# Substitutions in a nanobody designed against an XRE-family regulator

An arginine projecting from a helix marked the site studied here, meeting the starting nanobody through a salt bridge, hydrogen bonds and packing at once. It belonged to a DNA-binding transcriptional regulator with an XRE-family helix-turn-helix domain, from Microbacterium sp. RURRCA19A. None of these nanobodies was made or assayed, and all structures and binding effects are predictions.

Target sequence: MPSLVRQSDPMNVDEGEHALRRKRVASSIGIFIRETREEKGLSQDSVARISGLSTHAYGCLERGVSPSGRDANPTIDTLLRVSEALEIDLYAIWRIGIRGWQRYSPR

Starting nanobody (VHH): EVQLVESGGGLVQPGGSLRLSCTASGMISIADEMGWYRQAPGNQRELAATIIGLRFPNYADSVKGRFTISRDKNTVYLQMNSLKPEDTAVYYCHLQNLTLSSLGIEYWGQGTQVTVSS

A model of the two together, with the target as the first chain:
Amino acid sequence: MPSLVRQSDPMNVDEGEHALRRKRVASSIGIFIRETREEKGLSQDSVARISGLSTHAYGCLERGVSPSGRDANPTIDTLLRVSEALEIDLYAIWRIGIRGWQRYSPR
Amino acid sequence: EVQLVESGGGLVQPGGSLRLSCTASGMISIADEMGWYRQAPGNQRELAATIIGLRFPNYADSVKGRFTISRDKNTVYLQMNSLKPEDTAVYYCHLQNLTLSSLGIEYWGQGTQVTVSS
Repeated sequence: MPSLVRQSDPMNVDEGEHALRRKRVASSIGIFIRETREEKGLSQDSVARISGLSTHAYGCLERGVSPSGRDANPTIDTLLRVSEALEIDLYAIWRIGIRGWQRYSPR
Repeated sequence: EVQLVESGGGLVQPGGSLRLSCTASGMISIADEMGWYRQAPGNQRELAATIIGLRFPNYADSVKGRFTISRDKNTVYLQMNSLKPEDTAVYYCHLQNLTLSSLGIEYWGQGTQVTVSS
């Protein structure tokens, strides 16, 4: 019964809620970046090249995941480069992340 | 140059519904923020609802659960349900550029009156 203790631990519940918020933030940023790129008629390869990312890594960012399959956690520098490539202020991306974080409601 | 054209205001009874729309003419991006501010007589203009992109809304606490903002690229909508006398105000469409070429420039509509008679 070793896994039972983890399910009842309050710290495990808090970590689960935090992980869900991170996932929502990563997904929200990815969706926003993708829709902005599509509006501008740009390919993933084009934005990746300008941003200094491989096309694979950039595609993962749009999907809200890291290349290793975890939730995306891009550096501030990566977000700055992507925002410049899309010709939007990083502030827009930041606000999207905050709205994704705030919209989480545990059931 | 962006112009904002609002419609959909009017007179309703408490508990009623209205849907406002605002269409932006000119060059805008889904990255720009659009939304609605409102001003009741004698009060300051206040945020009601805004949206960035097509799906990332923000609401004032006073309207959460009753108002729903949505957007096509150039047009923003505000579905106002369960209206109360306190919602009586002039509702102004607002757009703020968040693109680098026009960062921070704001545009306002002329306003549309919403009156909830008690």

Numbering is sequential along each chain and follows no antibody scheme. The target arginine, R99, and its neighbor R95 formed salt bridges with binder E33. The binder's CDR1 and CDR2 loops also met the target helix bearing F32, E35 and E39, while CDR3 ran along the target loop from E87 to D89. Each step made substitutions in the current lead, the best binder up to that point.

## Step 1: L98Y

L98Y, in CDR3, was predicted to be helpful and gave the new lead. Tyrosine kept leucine's backbone hydrogen bond to target D89 and its contact with A92. It added packing against D89, Y91 and R95 and a hydrogen bond to R95, suggesting that a broad ring with a polar tip suited this partly charged surface.

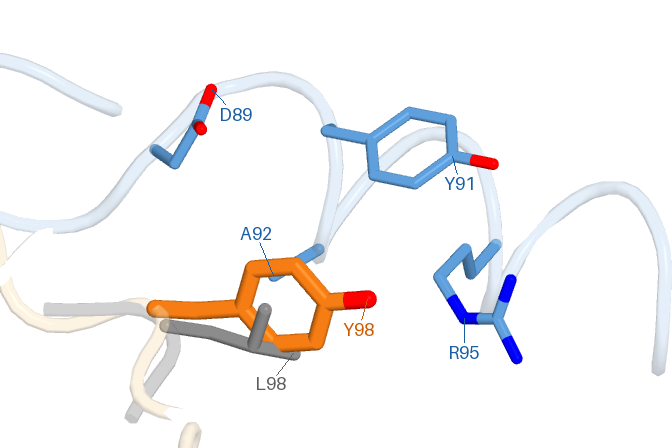
L98Y beside target D89, Y91, A92 and R95, with the old side chain gray, the new one orange and target residues blue. Each close-up shows one of several predicted models, with close polar atoms joined by dashes; a bond that most other predictions lack is treated as absent in the text.

## Step 2: Y98K

Y98K ranked worse, so tyrosine stayed. Lysine preserved the backbone bond to target D89 but packed only against A92, and the hydrogen bond to R95 disappeared. A flexible, positive side chain was probably a poor replacement for a ring lying beside an arginine.

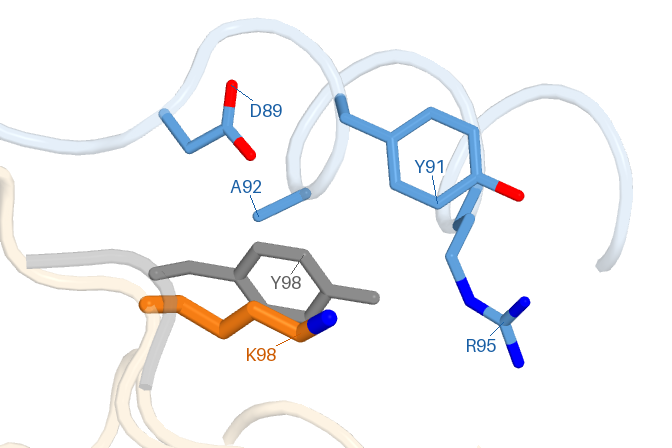
Y98K with target D89, Y91, A92 and R95.

## Step 3: A31V, R55K and Y98D

Together, A31V, R55K and Y98D were strongly disfavored by the calculation and were discarded. In the current lead, binder A31 touched target F32 and I88, binder R55 paired with target E35, and binder Y98 covered the patch around target A92. The variant could not be placed reliably on the target, so its contacts offered no explanation.

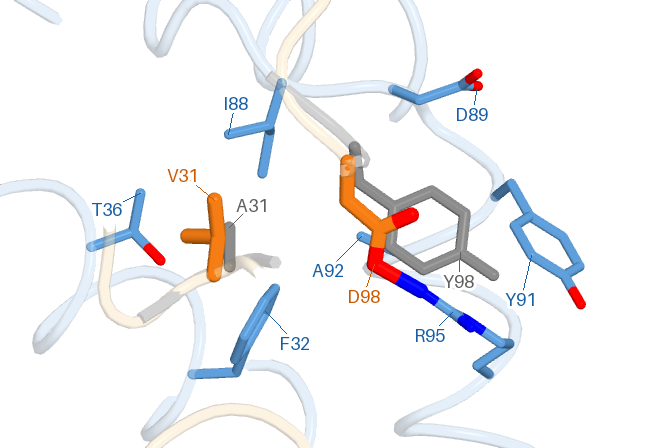
Y98D and A31V among target F32, T36, I88, D89, Y91, A92 and R95.

## Step 4: T50G, Y98F and L100A

The variant carrying T50G, Y98F and L100A was predicted to bind more weakly and was not kept. In CDR2, glycine lost threonine's hydrogen bond to target R99. In CDR3, phenylalanine lost the bond to target R95, and alanine gave up leucine's packing along target E87, I88 and D89. Any of these losses could have contributed.

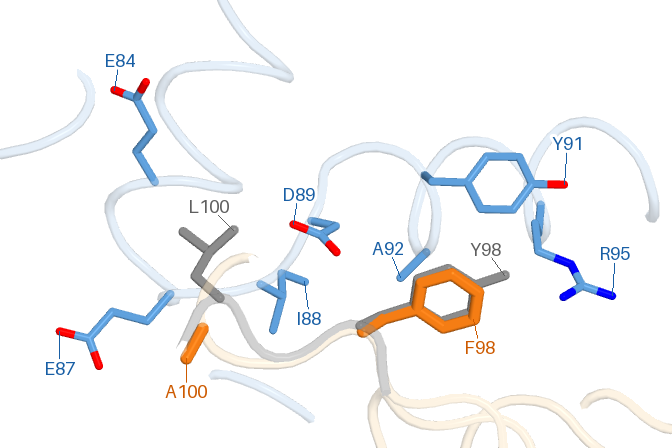
Y98F and L100A near target E87, I88, D89, Y91, A92 and R95.

## Step 5: F56N and N58D

The CDR2 pair F56N and N58D ranked better, and both entered the current lead. Asparagine gave up phenylalanine's contacts with target S28, I31 and F32, retaining I96 and the backbone bond to R99. Aspartate at binder position 58 lay against target R99 as its predecessor had. Its negative charge may have complemented that arginine, but neither substitution was isolated, and the contacts alone did not explain the gain.

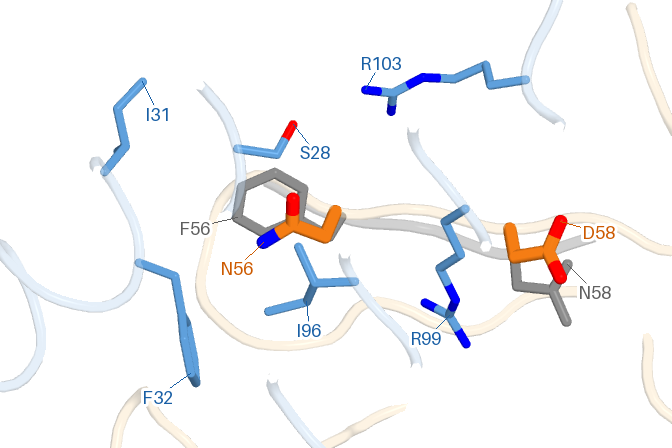
F56N and N58D with target S28, I31, F32, I96, R99 and R103.

## Step 6: N56F, Y98F and L100R

Combining N56F, Y98F and L100R was predicted to be harmful, and the current lead stood. The restored binder F56 regained target S28, I31 and F32. However, binder F98 lacked the hydroxyl to bond with target R95, and arginine at position 100 no longer packed against target I88 or D89. These CDR3 losses were plausible causes, although the reversion could also have mattered.

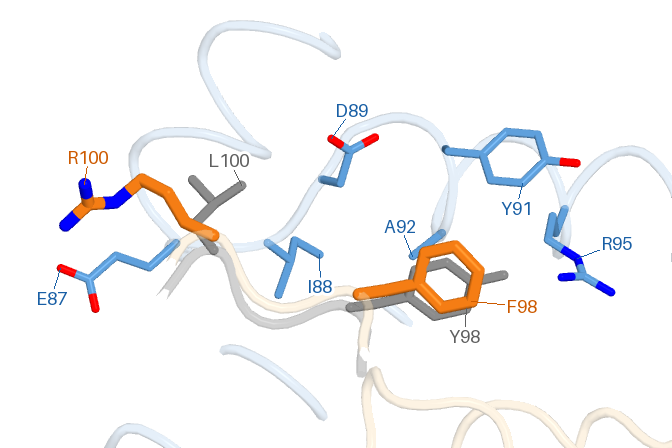
Y98F and L100R beside target E87, I88, D89, Y91, A92 and R95.

## Step 7: I30V, N56F and L103P

With I30V, N56F and L103P, the design ranked worse and was set aside. The shorter valine in CDR1 kept target E39 but lost E35 and T36, while proline in CDR3 only grazed target D89, where leucine had rested. Phenylalanine again recovered its old contacts, and again the combination brought no net benefit.

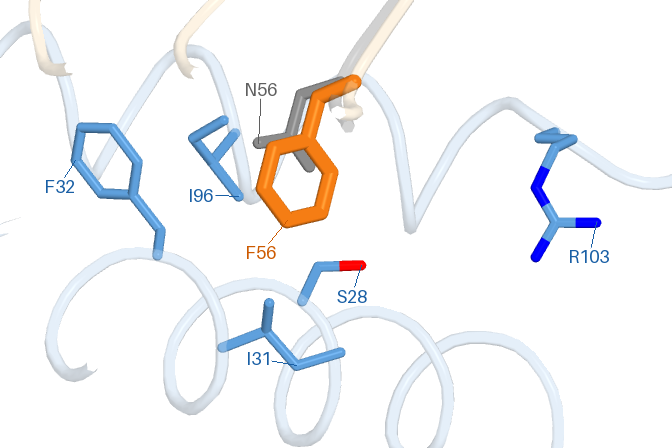
N56F with target S28, I31, F32, I96 and R103.

## Step 8: E33Y and R55H

E33Y with R55H was predicted to bind much more weakly, and neither was retained. Tyrosine in CDR1 exchanged glutamate's salt bridges to target R95 and R99 for packing against A92 and R95. Histidine in CDR2 reduced the salt bridge with target E35 to a hydrogen bond. Binder T50 and N56 also lost their bonds to target R99, and a new bridge from binder D58 to target R95 apparently could not compensate.

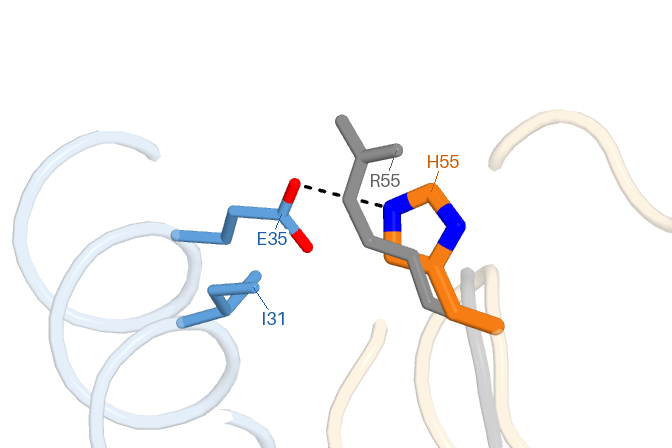
R55H next to target I31 and E35.

## Step 9: Q96L

On its own, Q96L in CDR3 ranked far worse and was dropped. The glutamine had made no persistent contact with the target, and the modelled placement of the variant was too uncertain to interpret. An indirect effect on loop shape was possible, but the contacts did not establish one.

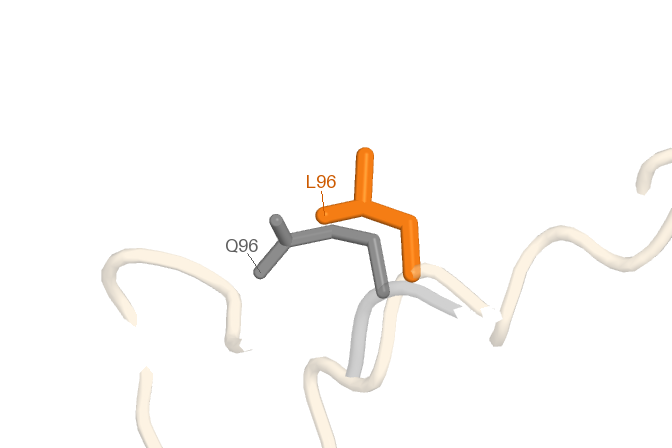
Q96L, with no target residue close enough to be drawn.

## Step 10: I28T and L100I

I28T and L100I were heavily disfavored as a pair, leaving the current lead unchanged. Threonine in CDR1 lost a marginal contact with target E39, and isoleucine in CDR3 packed against target E87 and I88 but no longer D89. Elsewhere, the binder's framework K73 lost its salt bridge to target E39, and binder R55 approached the similarly charged target R34. The large penalty may therefore have reflected a wider shift of the interface.

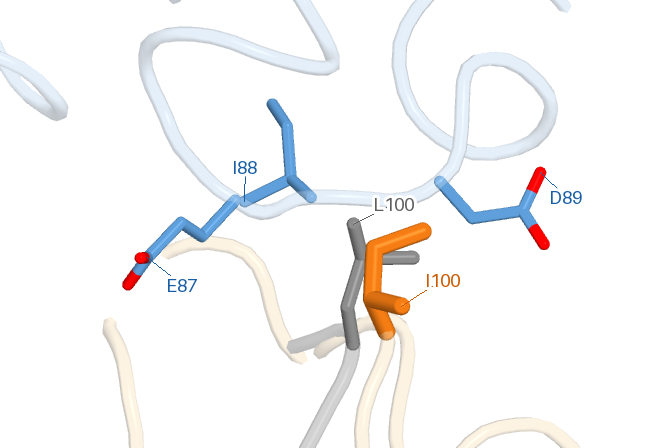
L100I alongside target E87, I88 and D89.

## Step 11: P57W and L100H

Introducing P57W and L100H weakened predicted binding, and both were left behind. Position 57 in CDR2, previously at the fringe of the interface, gained a backbone hydrogen bond to target R103. Histidine, however, merely brushed target E87, losing leucine's packing and backbone bond, and binder Y98 lost its bond to target R95. A loosened CDR3 probably outweighed the new contact.

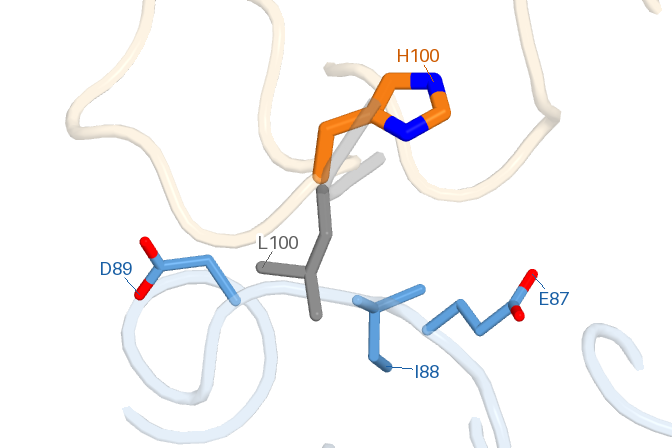
L100H with target E87, I88 and D89.

## Step 12: I30V and L103I

I30V and L103I together were predicted to be harmless but offered no gain, so the current lead remained. Valine again lost target E35 and T36, while isoleucine maintained leucine's contact with target D89. This tolerance suggested that the decline in step 7 owed more to N56F or L103P than to I30V.

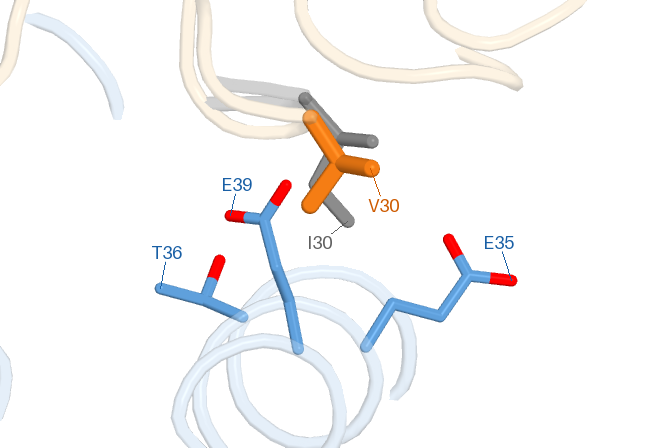
I30V beside target E35, T36 and E39.

## Step 13: E33D

E33D alone was predicted to bind far more weakly and was rejected. Aspartate, with the same charge but one methylene fewer, kept the salt bridge to target R95 and lost that to R99. Binder T50 also lost its bond to target R99, and binder I52 and N56 lost their packing against target I96. New contacts, including a bridge from binder D58 to target R99, did not rescue the design, implying that glutamate's reach mattered.

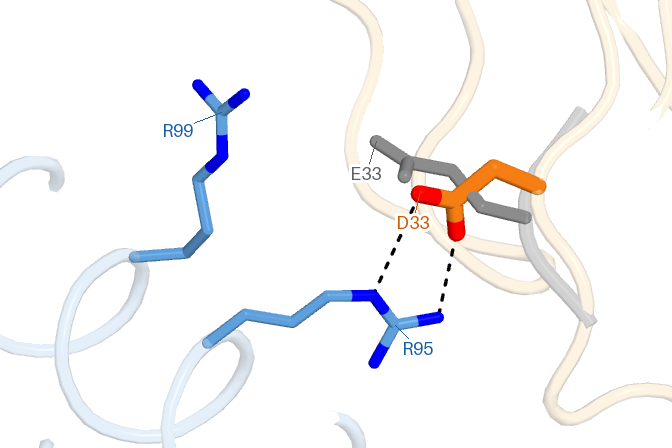
E33D with target R95 and R99.

## Step 14: G53I

The CDR2 substitution G53I ranked far worse, and glycine was kept. Isoleucine packed against target F32, which glycine had scarcely reached, so the contacts did not account for the result. The loop may have needed glycine's backbone freedom or lacked room for a branched side chain.

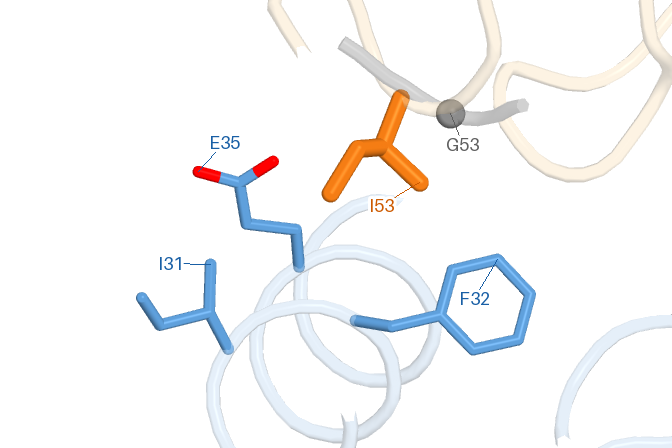
G53I near target I31, F32 and E35.

## Step 15: L103V

L103V left the ranking essentially unchanged and was not adopted. Valine rested against target D89 as leucine and isoleucine had, suggesting that this position distinguished little among these aliphatic side chains.

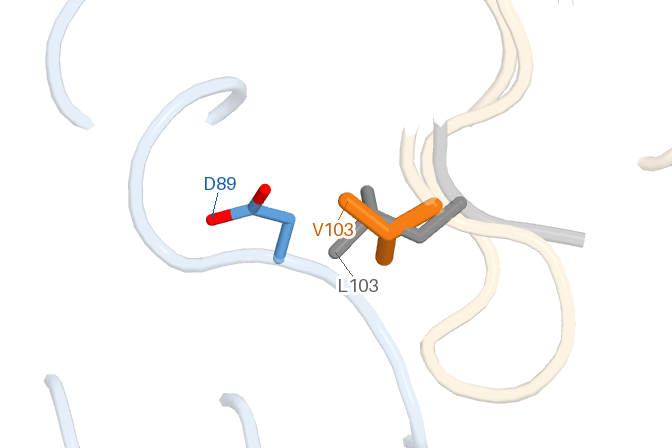
L103V beside target D89.

## Step 16: I52Q

I52Q, in CDR2, was predicted to be very harmful and was not carried forward. Isoleucine had packed against target R95, I96 and R99, whereas glutamine retained only I96, and binder R55 moved near the positive target R34. Arginine has a hydrocarbon stem beneath its charged tip, so this patch probably suited a nonpolar residue better than an amide.

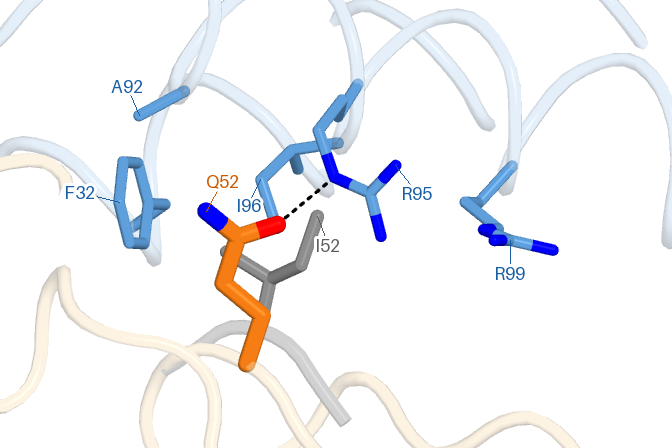
I52Q among target F32, A92, R95, I96 and R99.

## Step 17: R55I and T99S

R55I combined with T99S was disfavored by the calculation, and the current lead held. Isoleucine touched target I31 but could not reproduce arginine's salt bridge with target E35. Serine in CDR3, like threonine before it, only skimmed target E87. The lost charge pair was the likelier cause, although it was not tested separately.

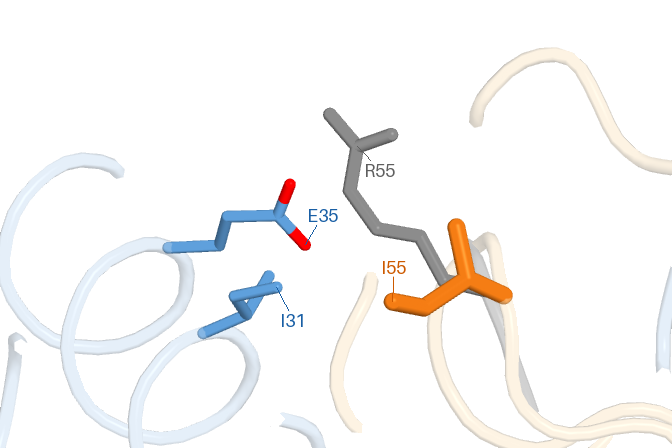
R55I with target I31 and E35.

## Step 18: Q96L, N97S and L103R

The CDR3 variant carrying Q96L, N97S and L103R was predicted to bind more tightly and became the current lead. Arginine preserved the packing against target D89 and added a salt bridge, which aliphatic residues could not offer. Binder L96 made only glancing contact with target R95, and position 97 had no stable contact before or after. The new charge pair was a plausible source of the gain, but no variant isolated it. The contacts did not explain why Q96L, so strongly disfavored alone, was tolerated here.

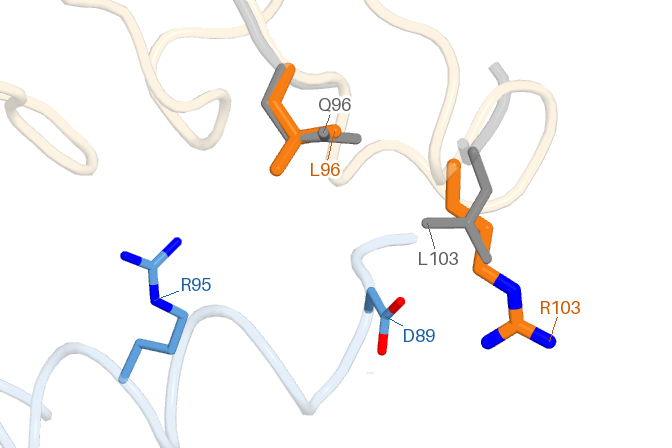
L103R and Q96L with target D89 and R95.

## The resulting design

The best design came from step 18 and ranked far better than the start, with a confidently predicted interface. It carried F56N, N58D, Q96L, N97S, L98Y and L103R.

Final nanobody: EVQLVESGGGLVQPGGSLRLSCTASGMISIADEMGWYRQAPGNQRELAATIIGLRNPDYADSVKGRFTISRDKNTVYLQMNSLKPEDTAVYYCHLLSYTLSSRGIEYWGQGTQVTVSS

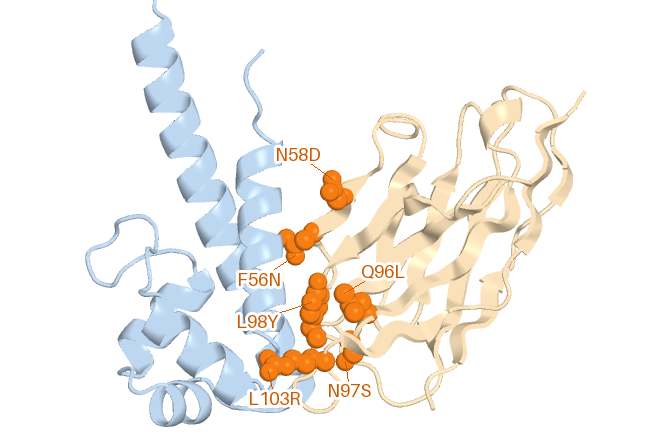
The whole final complex, with the target pale blue, the binder pale orange and side chains that differ from the start as orange spheres.

## What the target asked of a binder

Around target R95 and R99, the predictions favored a long acidic side chain beside nonpolar packing, supplied by binder E33 and I52. Single substitutions supported both, as well as the neighboring G53. Binder T50, N56 and D58 completed the contacts with target R99, although they were varied only in combinations.

In CDR3, the calculation favored tyrosine at position 98, packing against the target and hydrogen bonding to its R95. Binder Y98 and L100 also held the target loop through backbone bonds, and every combination that replaced L100 ranked worse. Binder position 103 tolerated leucine, isoleucine or valine, while the best design placed arginine there, opposite target D89. Binder R55 similarly complemented target E35, and binder S29 and I30 hydrogen bonded to target E39.

The predictions argued against shortening binder E33, making position 52 polar, enlarging G53 or putting a charge at position 98. Q96L was acceptable only in the company of N97S and L103R. Extra contact was not in itself a reliable guide, since the favored designs appeared to depend on side chains of suitable charge, reach and shape.